# Designing a minibinder for a PTS EIIA domain

The starting design is a 65-residue minibinder that lays two helices against its target, a PTS EIIA type-2 domain-containing protein from a Planctomycetota bacterium. All structures and outcomes here are computed predictions, untested by experiment.

Target sequence: MARRVICWPSQDPLLNTVALVEHLTAADVLLAPKVAHKWELIDRMVECMVASGSLDAGMEEAAKAALVEREKSVSTGMEHGIAVPHAALDDLDCLKVAMGLIPAGLEFQSVDGKPAQIVILLLVPKKEKVLHLATLTEVARRLGSADFRARLLAVQDGEAAVACWA

Starting binder: ESNAPLYMSFGKILTEDFFKFVKEDFEEYKKAGDLKEFIKNVSQDPAVMKQFLKNFEEMIEKEAQ

Predicted starting complex, target first:
């Protein structure tokens, strides 16, 4: 019996098929949301996924708590206006994704001191540790492109954001 | 416009999450007193470790060029 070799992202078909666009719906893209701070943004993004049906309402409080706990451990505000608030949750059936696009910027305690403009919120099934690491790597790969970041920030609605990510 | 700082920041996030996974597994085997079984399980399910190491290797290689 030949064992399937799981290659790293450049050679792993599973990682290529777990692209965020497969888990992102237009209803879960927030354009220029009116929030005072990152904790309110996290709450709004989770509430949006509940309202759209992407996240079960019974998981709302656990998702918010896990996201806050993870963000307090090590800030996910990064260079280039990128932030990736994320958490692992029990009882999720698949990766859940929300996107915040904030051209004016939101304070996210980023490592470079600049406000976050592209916020990718991820809820990952706790048992899916490979998916967890691979998804974060894919976000870094995509958002490392200045052209891609600029295209995302120029979209006019959620459908355009999803199409841009595809 | 180097992406080295961004990739280092993602590397820190990945490292924190990876060690949390390892710590959770270790606490389970520590209760059983079976450190050998912990080591065997980590080596027999290498996908998480391989993903972590390959991601770092790729980021480092890109910034070295």
């Amino acid at each position: 019996m030949a064992r399937r070799v799981i290659c790293w992202p450049s050679q792993d078909p599973l990682l290529n098929t777990v692209a965020l666009v497969e888990h992102l719906t237009a209803a879960d893209v927030l354009l220029a949301p009116k929030v005072a701070h990152k904790w309110e943004l996290i709450d709004r993004m989770v509430e949006c996924m509940v309202a759209s049906g992407s996240l079960d309402a019974g998981m709302e409080e656990a998702a918010k708590a896990a996201l806050v706990e993870r963000e307090k451990s090590v800030s996910t505000g990064m260079e280039h206006g990128i932030a990736v608030p994320h958490a692992a949750l029990d009882d999720l059936d698949c990766l859940k994704v929300a996107m915040g696009l904030i051209p004016a910027g939101l304070e996210f305690q980023s490592v470079d001191g600049k406000p976050a403009q592209i916020v990718i919120l991820l809820l990952v099934p706790k048992k899916e540790k490979v998916l967890h690491l691979a998804t974060l790597t894919e976000v870094a790969r995509r958002l490392g492109s200045a052209d891609f970041r600029a295209r995302l920030l120029a979209v006019q609605d959620g459908e355009a954001a999803v199409a841009c990510w595809a | 416009e180097s992406n080295a700082p961004l990739y280092m920041s993602f590397g820190k996030i990945l490292t924190e999450d990876f060690f949390k996974f390892v710590k959770e597994d270790f606490e389970e085997y520590k209760k059983a007193g079976d450190l050998k079984e912990f080591i065997k399980n980590v080596s027999q399910d290498p996908a998480v470790m391989k993903q972590f190491l390959k991601n770092f290797e790729e980021m480092i290689e890109k910034e070295a060029q």

The first helix makes most of the contacts. Binder Leu6, Phe10, Leu14 and Phe21 cover a largely hydrophobic surface that includes target Met78, Ile82, Val84, Leu133 and Leu136, while binder Asp17 and Asp25 form salt bridges with target Arg70 and Lys129. The second helix rests more lightly alongside. Each mutant is made from, and compared with, the best design so far, called the baseline.

## 1. F19L

Q: Binder Phe19, in the first helix, has no steady contact with the target. Does changing it to leucine matter?

A: The mutation is predicted to strengthen binding and enters the baseline. Leu19 makes no steady contact either. The binder shifts, separating its Ile13 from target Thr76 and its Asp25 from Lys129, so the contacts do not explain the gain.

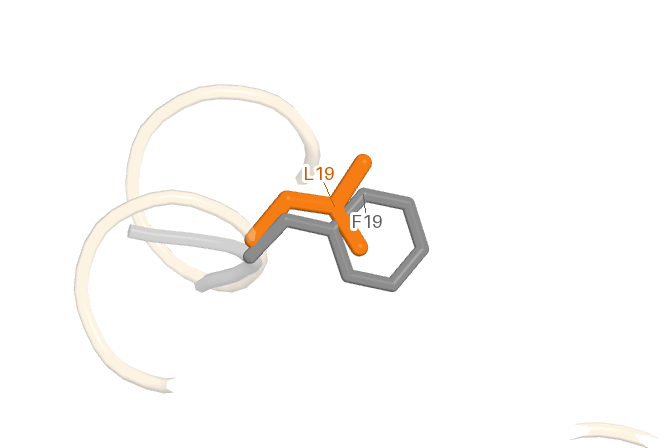
F19L, with no target residue near enough to draw; close-ups show old side chains in gray, new ones in orange and target residues in blue. Dashes in these pictures mark polar contacts in a single prediction; the text goes by what most predictions agree on, which may be fewer bonds.

## 2. D45Y

Q: Binder Asp45, in the second helix, also lacks a steady partner. What happens with tyrosine there?

A: This mutant comes out ahead in the prediction and becomes the baseline. Tyr45 lies against target Lys129, Val130 and Leu133, probably covering nonpolar surface that a short, charged side chain cannot. As the binder moves, its Glu24 and Asp25 form salt bridges with Lys129, and its Val48 meets Leu133.

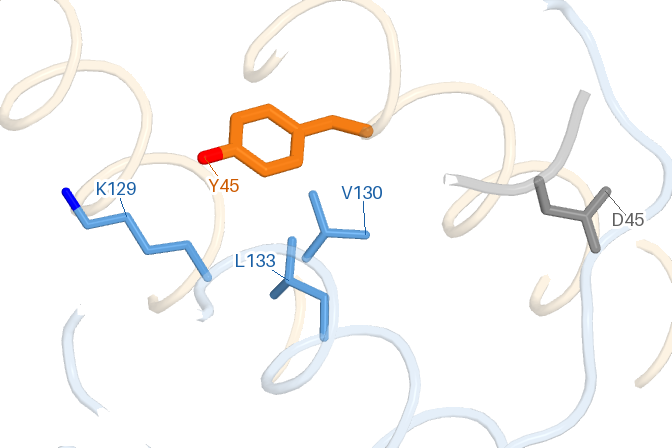
D45Y beside target Lys129, Val130 and Leu133, with the old binder overlaid on the new pose.

## 3. V48S

Q: Binder Val48, in the second helix, now rests on target Leu133. How does a small, polar serine compare?

A: It is predicted to weaken binding, so valine stays. The binder repositions, bringing Ser48, Phe18 and Phe21 against target Trp8, while its Glu24 loses Lys129 and its Phe52 leaves Thr137. Valine's hydrophobic fit against Leu133 likely helps hold the second helix in place.

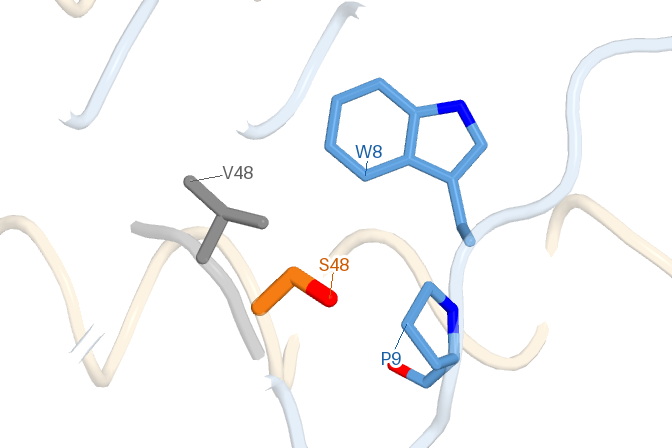
V48S near target Trp8 and Pro9, with the old binder overlaid on the new pose.

## 4. N55W

Q: Further along the second helix, binder Asn55 touches target Arg141. What does tryptophan do here?

A: The result is a large predicted loss, and the mutation is dropped. No reliable placement of the binder emerges, leaving no new contacts to interpret. Aromatic rings can stack on arginine, but this one may be too bulky for the space.

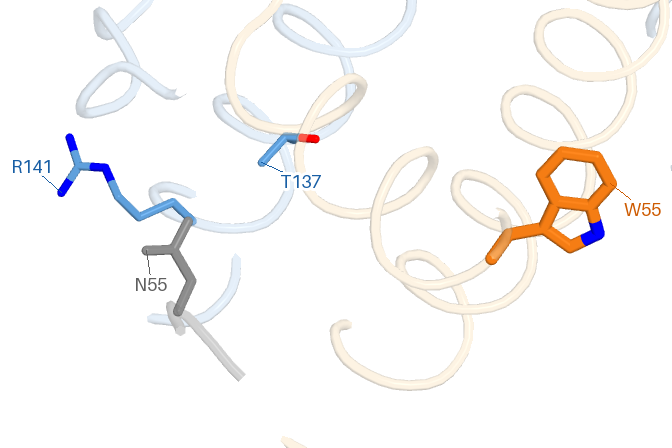
N55W overlaid on the earlier design's pose, beside target Thr137 and Arg141.

## 5. E1N and S9R

Q: Binder Glu1, at the chain's tip, touches target His80. Ser9, in the first helix, sits against target Met78 and hydrogen-bonds to Glu79. What if they become asparagine and arginine?

A: The pair is far inferior by the score, and neither is kept. Asn1 has no steady partner. Arg9 touches target Met78 and Val111 and hydrogen-bonds to the backbone of Ser75 and Gly77, in place of Glu79. The binder shifts, and its Asn3 loses hydrogen bonds to His80 and Gly144. The long arginine may displace the helix, though the two mutations cannot be judged separately.

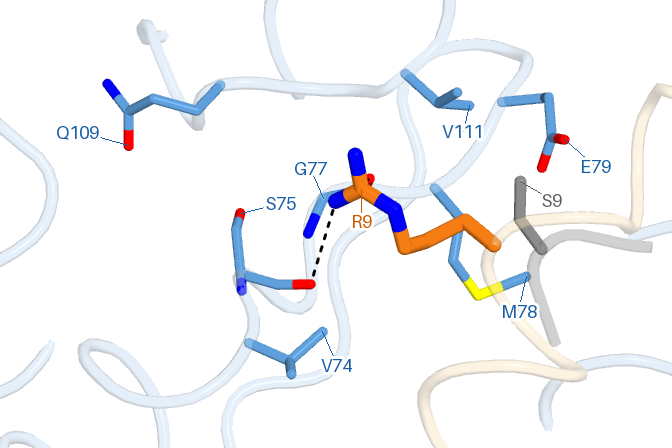
S9R among target Ser75, Gly77, Met78, Glu79 and Val111.

## 6. A47K and V48P

Q: In the binder's second helix, Ala47 has no steady target contact and Val48 leans on target Leu133. How do lysine and proline fare together?

A: They come out behind in the prediction, leaving the baseline unchanged. Lys47 finds no steady partner, and Pro48 meets target Trp8 as the binder moves. Binder Phe56 reaches Thr137 and Ala140, but Phe21 leaves Leu133. Proline tends to distort helices, and the move resembles that with serine, so position 48 is the likelier, though unproven, cause.

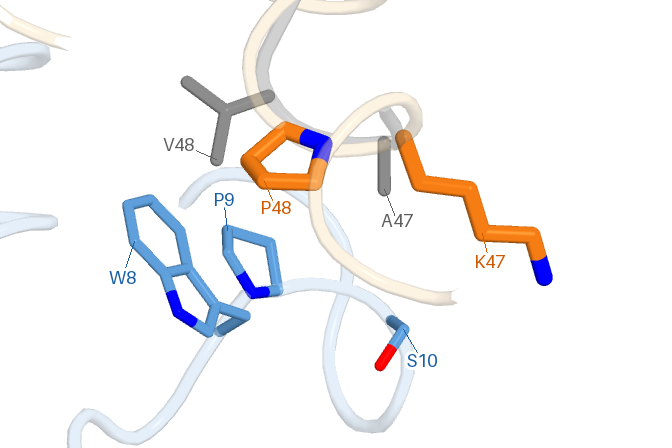
V48P and A47K near target Trp8, Pro9 and Ser10, with the old binder overlaid on the new pose.

## 7. L6A and F52L

Q: Leu6, in the binder's first helix, nestles among target Met78, Glu79, His80 and Ile82. Phe52, in the second, covers target Thr137 and Ala140. What follows from shrinking them to alanine and leucine?

A: The mutant is predicted to diminish binding sharply and is set aside. Ala6 only grazes Glu79 and His80, while Leu52 touches Leu133 and Thr137. The binder shifts, and its Asn3 again loses hydrogen bonds. Reduced hydrophobic packing is a plausible cause, although each mutation's share is unknown.

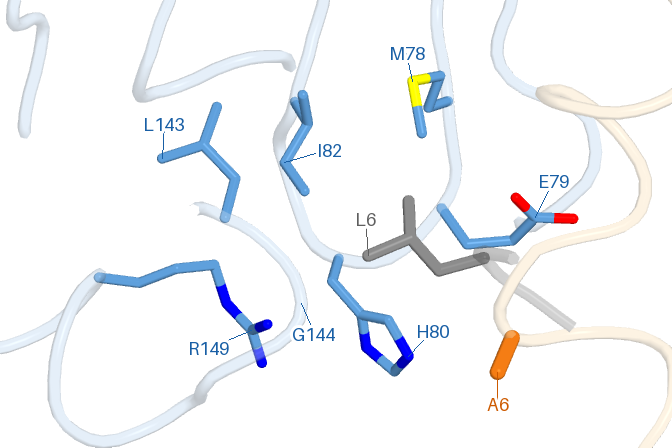
L6A beside target Met78, Glu79, His80 and Ile82.

## 8. Y7E

Q: Binder Tyr7, in the first helix, lies against target Ala140 and Arg141. What is the effect of glutamate?

A: Binding is predicted to weaken greatly, so tyrosine remains. Glu7 holds no steady contact, even with the oppositely charged Arg141, and the binder shifts. This spot appears to favor a broad ring for packing over a negative charge.

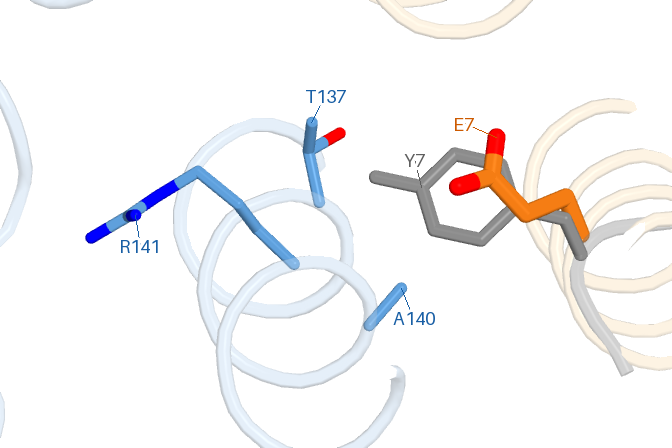
Y7E near target Thr137, Ala140 and Arg141.

## 9. V48W

Q: What if binder Val48, which contacts target Leu133, grows into tryptophan?

A: The mutant falls far behind in the prediction and is discarded. Trp48 lands on target Asp12 and Pro13, binder Phe18 and Tyr45 meet Trp8, and binder Asp25 loses its salt bridge to Lys129. Like serine and proline, tryptophan ends up near the start of the target chain, suggesting that the Leu133 contact needs a compact, hydrophobic, helix-compatible residue.

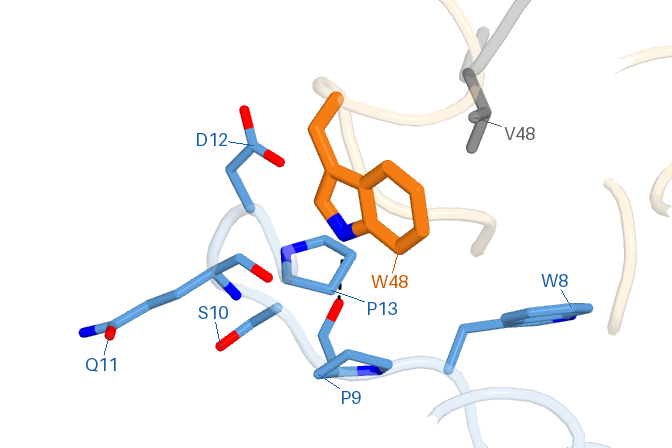
V48W near target Trp8, Asp12 and Pro13, with the old binder overlaid on the new pose.

## 10. D25W

Q: Binder Asp25, in the first helix, forms a salt bridge with target Lys129. How does tryptophan perform in its place?

A: It brings a large predicted loss, and aspartate is retained. Trp25 merely brushes Lys129, and the binder shifts enough to break the distant hydrogen bonds of its Asn3. The ring seems to give up a charge pair while adding bulk with little to pack against.

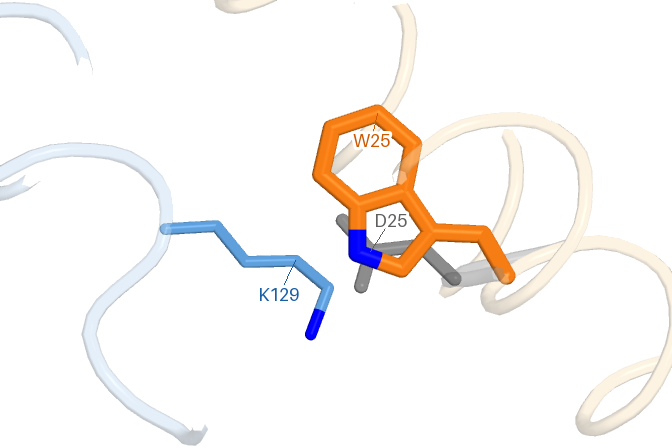
D25W beside target Lys129.

## 11. N55Y

Q: Binder Asn55 still rests against target Arg141. What about tyrosine there?

A: Tyrosine is far inferior by the score and is not adopted. As with tryptophan, the prediction cannot place the binder with confidence. Both results suggest that large rings fit poorly here, though there is no dependable structure to confirm it.

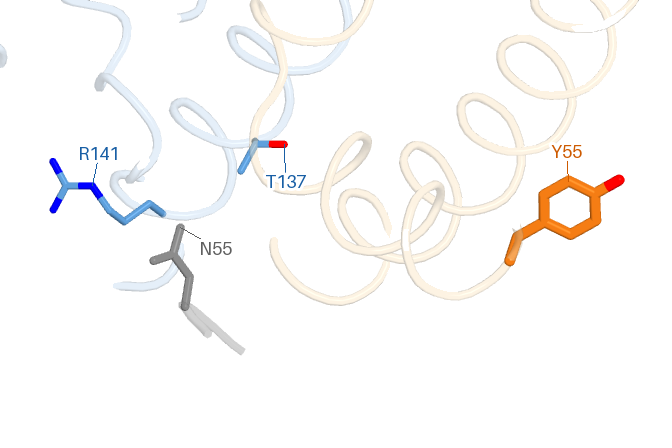
N55Y overlaid on the earlier design's pose, beside target Thr137 and Arg141.

## 12. F10V

Q: Binder Phe10, in the first helix, sits among target Met78, Ile82, Val84, Val139 and Ala140. What changes with valine?

A: The mutation is predicted to diminish binding, so the baseline stands. Val10 reaches only Met78 and Ala140, and the shifted binder loses its salt bridges to Lys129. Valine is hydrophobic but probably too short to fill this pocket.

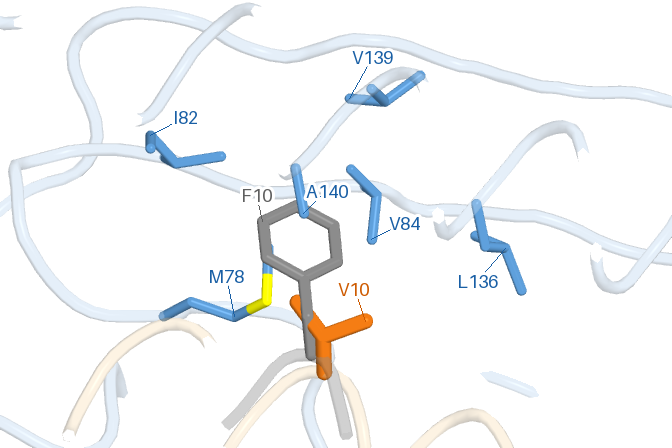
F10V among target Met78, Ile82, Val84, Val139 and Ala140.

## 13. A47K and N55D

Q: Binder Ala47 has no steady partner, and Asn55 contacts target Arg141. What results from lysine at 47 combined with aspartate at 55?

A: The pair is predicted to boost binding greatly, and both mutations join the baseline. Lys47 just grazes target Leu14, and Asp55 stays against Arg141. Binder Glu1 and Asn3 let go of His80, and Gln51 leaves Leu15. Aspartate keeps asparagine's size while adding a charge that may suit the arginine, although no salt bridge is seen. Neither mutation is tested alone, so the credit belongs to the pair.

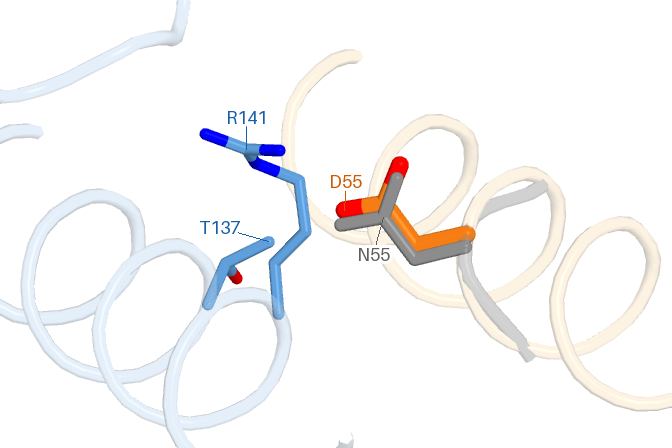
N55D beside target Thr137 and Arg141.

## 14. E1D

Q: Binder Glu1, at the chain's tip, now has no steady target contact. Does the shorter aspartate make a difference?

A: Predicted binding is essentially unchanged, and Glu1 stays. Asp1 makes only glancing contact with target His80. A loose end that keeps its charge probably changes little at the interface.

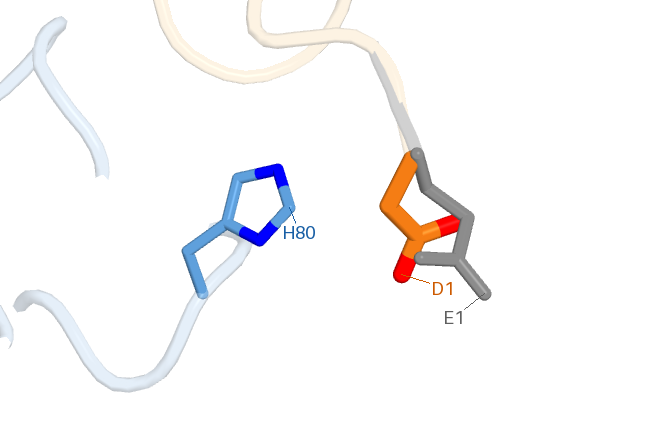
E1D near target His80.

## 15. A4V

Q: Binder Ala4, early in the first helix, makes no steady contact with the target. What does valine bring?

A: The mutant comes out about level in the prediction and is not carried forward. Val4 has no steady partner either, so its extra nonpolar surface presumably goes unused.

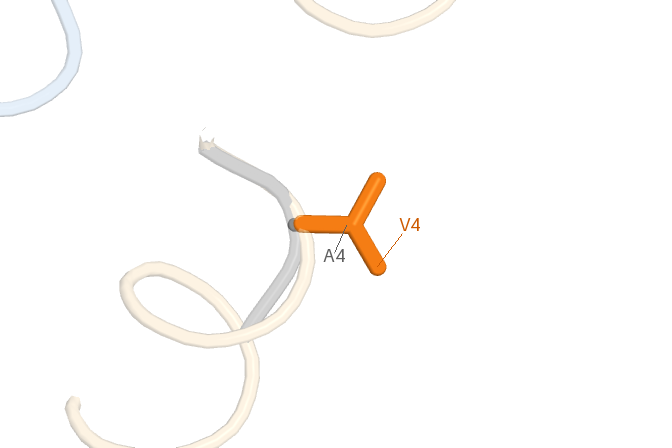
A4V, with no target residue near enough to draw.

## 16. E24D

Q: Binder Glu24, in the first helix, lies against target Lys129 and forms a salt bridge with it. How does aspartate compare?

A: The two are roughly equal by the score, and glutamate remains. The shorter Asp24 hardly reaches Lys129. That salt bridge may be dispensable, perhaps because binder Asp25 pairs with the same lysine.

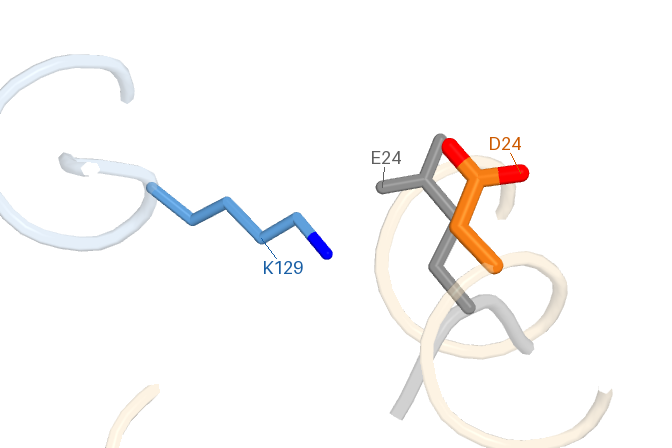
E24D beside target Lys129.

## The final design

The best design is mutant 13, carrying F19L, D45Y, A47K and N55D. It is far superior to the starting design by the score, and its interface is predicted with confidence.

Final binder: ESNAPLYMSFGKILTEDFLKFVKEDFEEYKKAGDLKEFIKNVSQYPKVMKQFLKDFEEMIEKEAQ

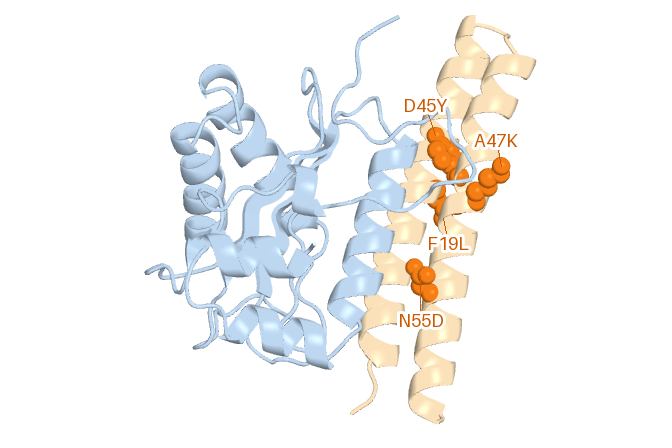
The final complex, with the target in pale blue, the binder in pale orange and side chains that differ from the start as orange spheres.

## What this target wants

The predictions favor substantial hydrophobic side chains on the binder's first helix: Phe10 in the pocket around target Met78, Val84 and Val139, and a ring at position 7, near Ala140 and Gly144. Leu6 against target Ile82 and Phe52 against Thr137 and Ala140 also look worth keeping, though they are only changed together. Target Leu133 gathers binder Leu14, Phe18 and Phe21, along with an aromatic Tyr45 and a compact Val48 from the second helix.

Around this core, the modelled interface favors short polar or acidic residues: binder Asp25 at target Lys129, Asp55 at Arg141 (in combination with Lys47), Ser9 at Glu79, and the untested Asp17 at His86 and His132. Conservative swaps at binder positions 1, 4 and 24 make little predicted difference.

The predictions argue against shrinking the hydrophobic anchors, putting glutamate at position 7, placing bulky rings at 25, 48 or 55, or trading Val48 for residues that let the second helix slip away from Leu133.